The starting design is a nanobody directed at a PemK/MazF family toxin from a type II toxin-antitoxin system of Ellagibacter.

Target: MICEQGEVLYVDFEPHVGHEPAKYRPAIVLSADAFNRVSSMTVVAPITSTDNGYPMHSKIDCEDVSGFACVEQMKAVDLNARKCKHVGYAEEQQMNALLSLAGAVFGI

Starting nanobody: QVQLQESGGGLVQAGGSLRLSCAASGHTSSLGSVGWFRQAPGKEREFVGAIYLIRGTTSYADSVKDRFTISRDNAKNTVYLEMNNLKPEDTAVYYCAASEKKLSKLYNQEKYEYWGQGTQVTVSS

Computed backbone of the complex, before any changes:
């Protein structure tokens, strides 16, 4: 599965053995489409429902998912090795704000 | 631009099944989302379900979940609404709608740029 930038997913970040249920958490794809096509890894940021007012948190609304992408917690994951459930796509202006914030993390 | 044409409506007995088609023509490669809406006499138009054309992810109103299924045939530029276990309250004019965007809220009818003419579905008891 090749994800697109701005895609919102539920991802099971925990490896499970045997009968343990999936522990889905919402996340948003930050990595660019070109990167996603050539890499086994995808860069995502988790979405929290809590508004802590942190400057590194950016609002995301997508279908039933409403919350804040935590840019400071972005990480590379292999989504093919994990259980995932596609939700939809972030609103374009919210995604632009999120990418601007992610760029600021790297001083760009 | 894009034109949409619904077909497959008609009269069906309660408990029956019907499949609606939404055929798209024109600049169809620009489409990202397709939704189905319905309007019963004297009521506001309401969301039924929708699909992201490329990903294939679907979303449904609670009232039709598990009875209705949306699918697509991108080669024919057609989206289908399979309606099973139909009830008299499903009686309405059914509209397909499309947006060039992968909408963040598929149920929001105001975000759809293109609309079909509608097809009547009547469910008799």
């Amino acid at each position: 599965m090749i994800c697109e930038q701005g895609e919102v997913l539920y991802v099971d970040f925990e490896p499970h053995v045997g009968h343990e249920p999936a522990k889905y958490r919402p996340a948003i794809v930050l990595s660019a489409d070109a990167f996603n096509r050539v890499s086994s890894m995808t860069v995502v940021a988790p979405i929290t429902s809590t508004d802590n007012g942190y400057p590194m948190h950016s609002k995301i609304d997508c279908e039933d998912v409403s919350g804040f992408a935590c840019v400071e917690q972005m990480k590379a994951v292999d989504l093919n090795a994990r259980k995932c459930k596609h939700v939809g796509y972030a609103e374009e202006q919210q995604m632009n704000a999120l990418l601007s914030l992610a760029g600021a993390v790297f001083g760009i | 631009q894009v034109q949409l044409q619904e077909s497959g409506g008609g009269l069906v007995q309660a408990g029956g099944s019907l499949r609606l088609s939404c055929a798209a023509s024109g600049h169809t490669s620009s489409l990202g989302s397709v939704g189905w809406f319905r309007q019963a006499p004297g009521k506001e138009r309401e969301f039924v379900g929708a699909i992201y054309l490329i990903r294939g992810t679907t979303s449904y109103a609670d009232s039709v979940k598990d009875r209705f299924t949306i699918s697509r045939d991108n080669a024919k530029n057609t989206v289908y609404l399979e309606m099973n276990n139909l009830k008299p309250e499903d009686t309405a004019v059914y509209y397909c709608a499309a947006s060039e965007k992968k909408l963040s809220k598929l149920y929001n009818q105001e975000k759809y740029e293109y609309w079909g003419q509608g097809t009547q579905v009547t469910v008799s008891s």

Numbering runs sequentially along each chain, without an antibody scheme. All structures and effects described here are computed predictions of the interface, not measurements.

The binder's CDR2 covers a target strand: Y52 lies against target H86, G88 and Y89, while T57 hydrogen-bonds to target H86. Binder R55 reaches target E7 and the backbone of target I2, and binder S59 hydrogen-bonds to target E63. In CDR3, K101 and K102 form salt bridges with target E92 and E4, respectively, and the backbones of S104 and L106 bond to target E63.

## Mutant 1

R55Q, S59H and Y107R together are predicted to boost binding. Q55 gives up the arginine's links to target I2 and E7 but hydrogen-bonds to target H86. H59 trades serine's bond to target E63 for contact with target E63 and V87, including a bond to the V87 backbone. R107 only grazes target E63, where tyrosine had no steady contact. A closer fit along the strand may outweigh the lost salt bridge. This mutant becomes the current lead.

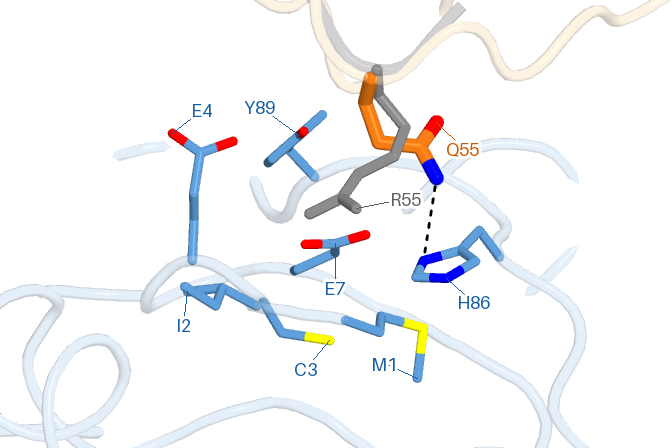
R55Q near target I2, E7 and H86, with the old side chain gray, the new one orange and target residues blue. Only one of the repeated predictions is pictured each time, with dashes for its possible hydrogen bonds; the text follows the consensus of the predictions, so the two can differ.

## Mutant 2

With H59R and K102H, predicted binding is much weaker. No reliable pose emerges. Histidine at 102 is shorter than lysine and mostly neutral, so it probably cannot keep the salt bridge to target E4, while arginine at 59 may fit poorly against target V87.

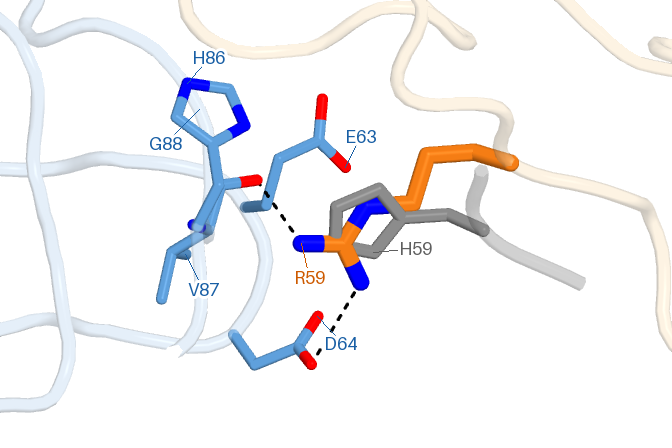
H59R beside target E63, H86 and V87.

## Mutant 3

The mutant carrying I54R and L106I is expected to be a stronger binder. I54 had no stable contact, whereas R54 forms salt bridges with target E4 and E7 and bonds to the target I2 backbone. It thus restores a positive charge to the acidic patch that R55 once reached, a plausible source of the gain. I106 keeps leucine's contacts with target E63, and binder Y52 gains a hydrogen bond to that glutamate. Both mutations enter the current lead.

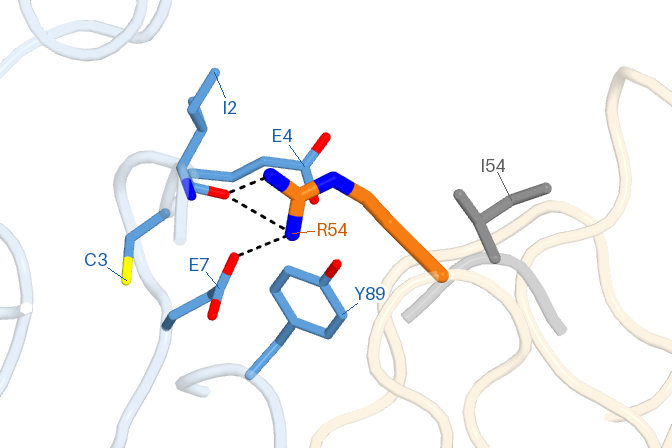
I54R beside target I2, E4 and E7.

## Mutant 4

Combining K102L, S104P and I106V is predicted to impair binding severely. L102 still rests on target Y89 but carries no charge. P104 keeps the backbone bond to target E63 while losing touch with target A90, and the shorter V106 no longer packs against target E63. CDR3 appears to sit less snugly.

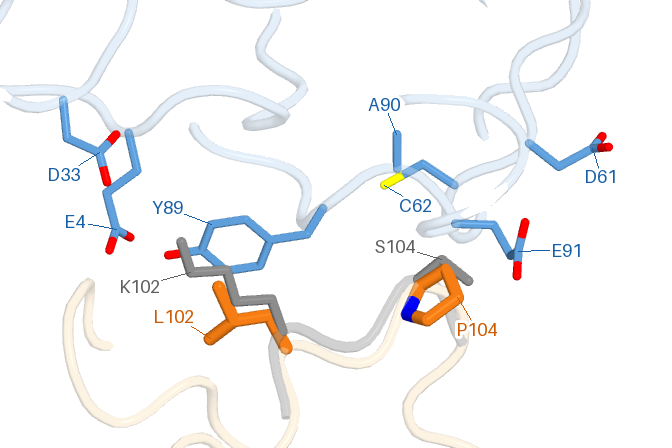
S104P and K102L near target E4, Y89, A90 and E91.

## Mutant 5

Y52F, T57I and S104E are predicted to diminish binding sharply. The pose is too uncertain to interpret, but the first two mutations remove hydroxyls from side chains that bonded to target E63 and H86. E104 also brings a negative charge toward an acidic surface.

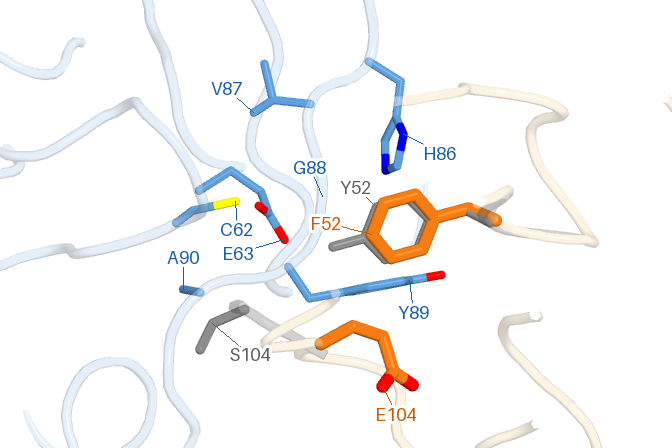
S104E and Y52F, overlaid on the current lead's pose, near target E63, H86 and Y89.

## Mutant 6

For Y52W, L103A and S104Y, predicted binding is weaker. W52 covers the same strand as tyrosine and bonds to the target V87 backbone, but loses the bond to target E63. A103 contacts target E91 and E92 in place of leucine's backbone bond with target Y89. Y104 merely brushes target E63 and E91, so the loss may reflect CDR3 slipping from its backbone anchors.

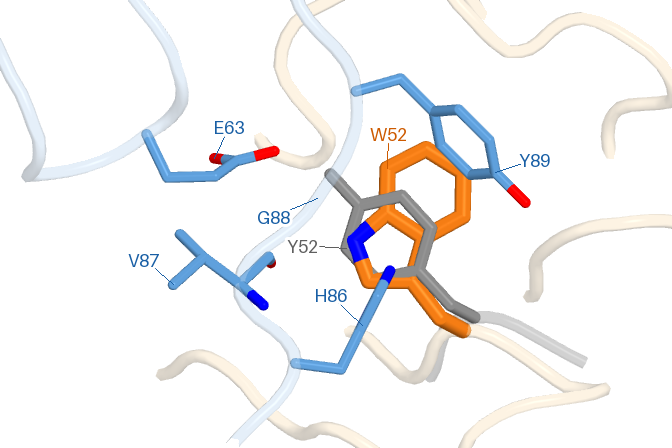
Y52W against target H86, V87, G88 and Y89.

## Mutant 7

I106K with R107G is expected to give a far weaker binder. No dependable pose is found, even though lysine might seem suited to target E63. Losing isoleucine's packing on that residue could matter, as could replacing a nearby arginine with flexible glycine.

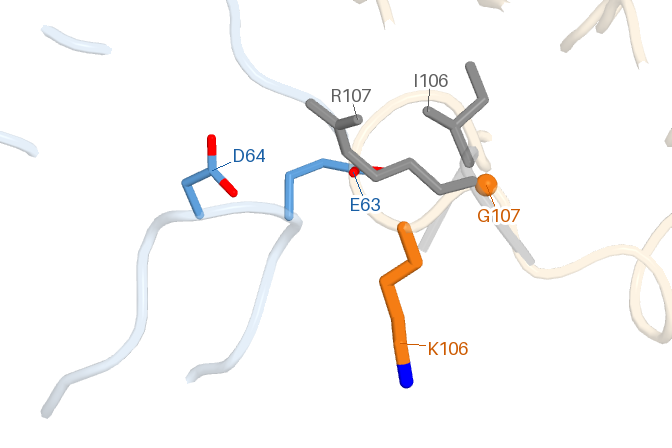
I106K and R107G, overlaid on the current lead's pose, near target E63 and D64.

## Mutant 8

Predicted binding is much weaker with Y52D, R54K and T57S. The placement is uncertain, so any explanation is tentative. Aspartate removes the ring that covered the target strand, and serine lacks threonine's methyl group. Lysine keeps the charge at 54 but may not span target I2, E4 and E7 as arginine does.

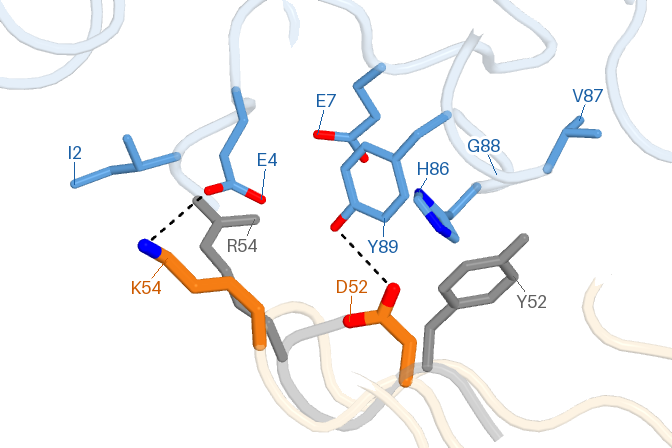
Y52D and R54K near target E4, E7, H86 and Y89.

## Mutant 9

S104R plus R107Y is predicted to impair binding greatly. R104 touches target E91 without forming a salt bridge, and serine's backbone bond to target E63 and contact with target A90 disappear. Y107, like the arginine it replaces, only skims target E63. The clearest disruption is therefore at 104, where a long side chain may be hard to accommodate.

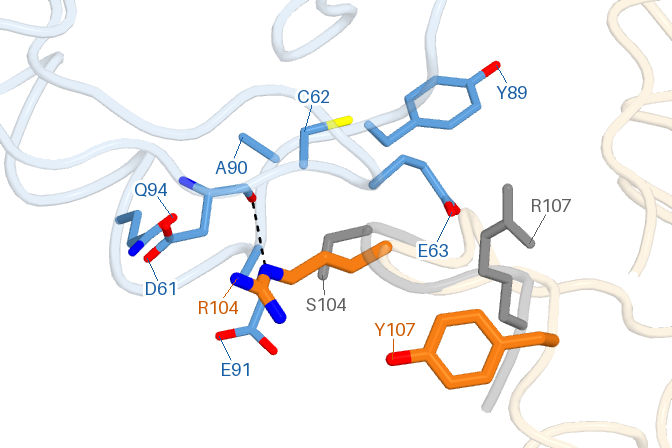
S104R and R107Y near target E63, A90 and E91.

## Mutant 10

A mutant with Y52F and T57R is expected to bind far more weakly. F52 retains only target Y89 among tyrosine's partners. R57 loses threonine's bond to target H86 and reaches target E7 and the I2 backbone, while binder R54 loses its own bond to that backbone. The new arginine seems to compete for an occupied patch.

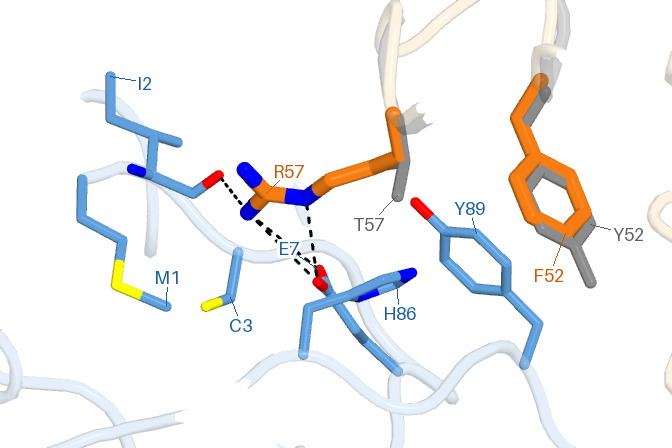
T57R and Y52F near target I2, E7, H86 and Y89, with the current lead overlaid on the mutant's pose.

## Mutant 11

K105W and I106T together are predicted to diminish binding greatly. The complex has no trustworthy pose. K105 had only fleeting contact with target E63, but tryptophan exchanges its charge for rigid bulk, and threonine offers less nonpolar surface than I106 laid against that glutamate.

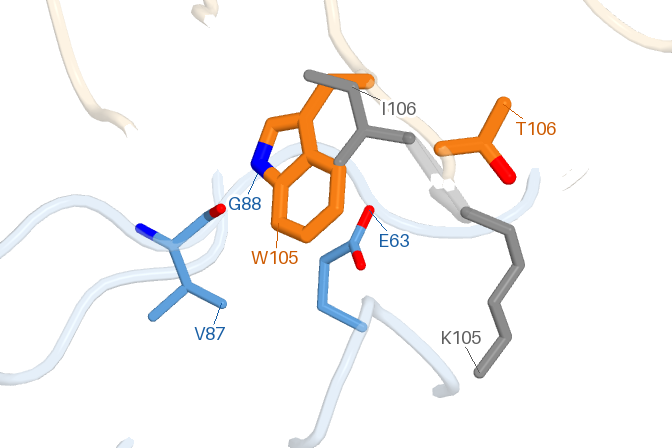
K105W and I106T, overlaid on the current lead's pose, near target E63, V87 and G88.

## Mutant 12

Q55H with H59S leaves predicted binding essentially unchanged. H55 keeps glutamine's hydrogen bond to target E7, drops those to target H86 and Y89, and lies against target M1, E7 and H86. S59 loses the bond to the target V87 backbone. Gains and losses may cancel, and the current lead stays.

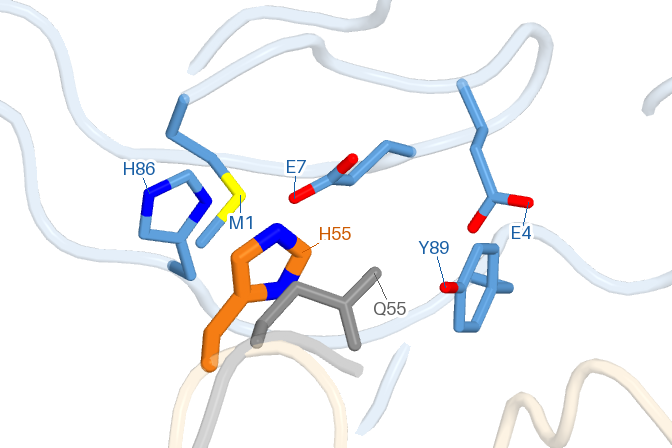
Q55H among target M1, E7, H86 and Y89.

## Mutant 13

With T57Q and S104Y, the design is expected to be a much weaker binder. Q57 still touches target H86 but loses threonine's hydrogen bond to it and the contact with target V87. Y104 preserves serine's contacts. The visible losses are at 57, though they hardly explain so large a drop.

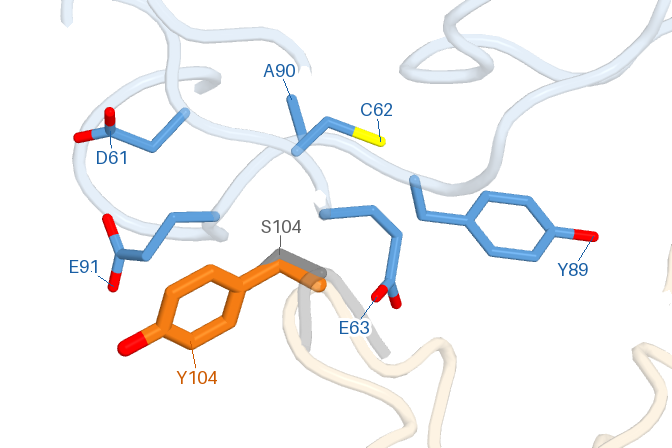
S104Y near target E63, A90 and E91.

## Mutant 14

G32R and S104G are predicted to improve binding. R32 gives CDR1 a salt bridge to target E4, where glycine had no lasting contact. G104 switches its backbone bond from target E63 to target A90, perhaps because having no side chain lets the loop settle differently. Binder Y52 and I106 also lose their bonds to target E63, while Y52 and K102 gain bonds to the backbones of target Y89 and Q5, respectively. This mutant takes over as the current lead.

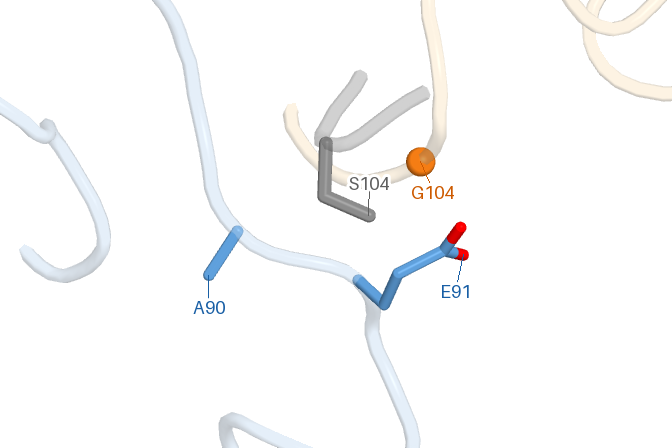
S104G beside target A90 and E91, with the previous lead overlaid on the new pose.

## Mutant 15

R54E and K102G make predicted binding far weaker. E54 replaces salt bridges to target E4 and E7 with a like charge close to target E4. G102 forfeits lysine's salt bridge to target D33, its bond to the target Q5 backbone and most of its contact with target Y89. Both changes probably spoil the charge match.

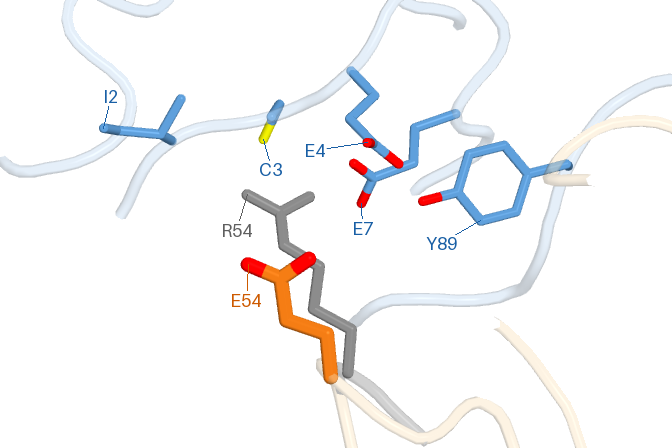
R54E near target I2, E4 and E7.

## Mutant 16

The set T57N, G104H and R107V is predicted to diminish binding. N57 bonds to the target V87 backbone instead of target H86. H104 returns to a serine-like backbone bond with target E63, giving up the one with target A90. V107 loses the salt bridge that arginine makes with target E63 in the current lead. Together they appear to undo the rearrangement seen in mutant 14.

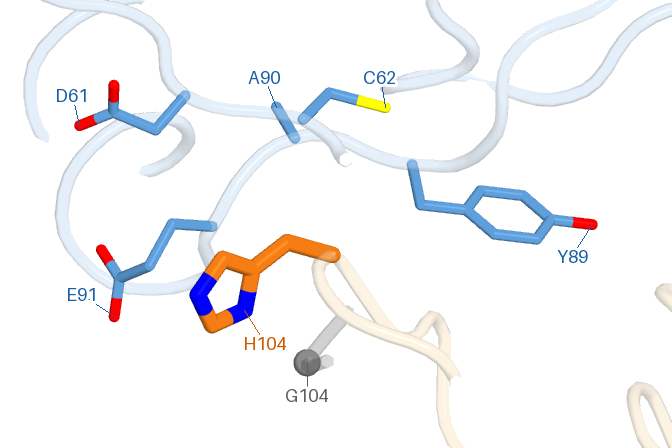
G104H near target Y89, A90 and E91, with the current lead overlaid on the mutant's pose.

## Mutant 17

R32H with K102Y is expected to yield a weaker binder. H32 scarcely reaches target E4, losing the salt bridge. Y102 still contacts target Y89, but offers target D33 a neutral hydrogen bond in place of lysine's charge and loses target E4 and Q5. Polar rings seem poor substitutes for long cations here.

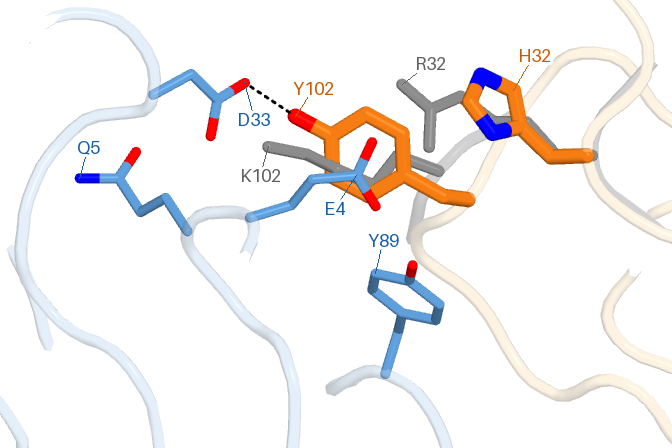
K102Y and R32H near target E4, Q5, D33 and Y89.

## The resulting design

Mutant 14 is the best design overall. It carries G32R, I54R, R55Q, S59H, S104G, L106I and Y107R, has a confidently modelled interface, and is predicted to bind far more strongly than the start.

Final nanobody: QVQLQESGGGLVQAGGSLRLSCAASGHTSSLRSVGWFRQAPGKEREFVGAIYLRQGTTHYADSVKDRFTISRDNAKNTVYLEMNNLKPEDTAVYYCAASEKKLGKIRNQEKYEYWGQGTQVTVSS

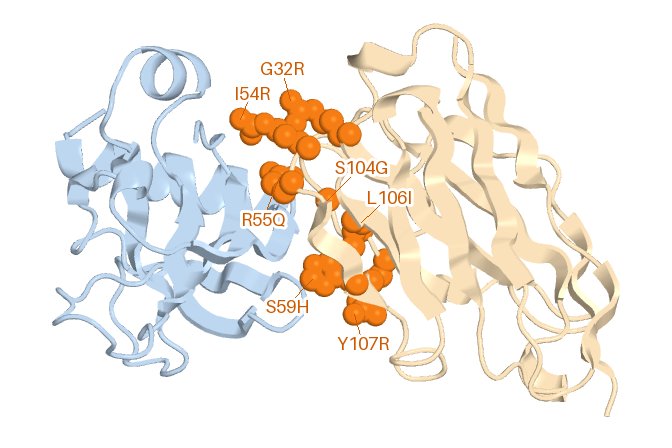
The whole final complex, with the target pale blue, the binder pale orange and side chains that differ from the start as orange spheres.

## What the target wants

Every mutant combines mutations, so preferences at single positions remain inferences. The predictions favor long, positive side chains facing the target's acidic residues: binder R32 and R54 at target E4, R54 also at target E7, K102 at target D33, K105 at target E91 and R107 at target E63.

Along target H86 to Y89, they favor tyrosine at binder 52 and threonine at 57, since every mutant replacing either fares worse. Binder Q55 and H59 add hydrogen bonds, although the H55 and S59 pair does about as well. In CDR3, they favor leucine at 103 against target Y89, A90, E92 and M95, glycine or otherwise serine at 104, and isoleucine or leucine at 106.

The predictions argue against acidic residues at binder 52, 54 or 104, bulk or proline at 104, and removing the charge at 102. Positive charge also needs the proper position: mutants with arginine at 57, 59 or 104, or lysine at 106, are all predicted to bind much more weakly.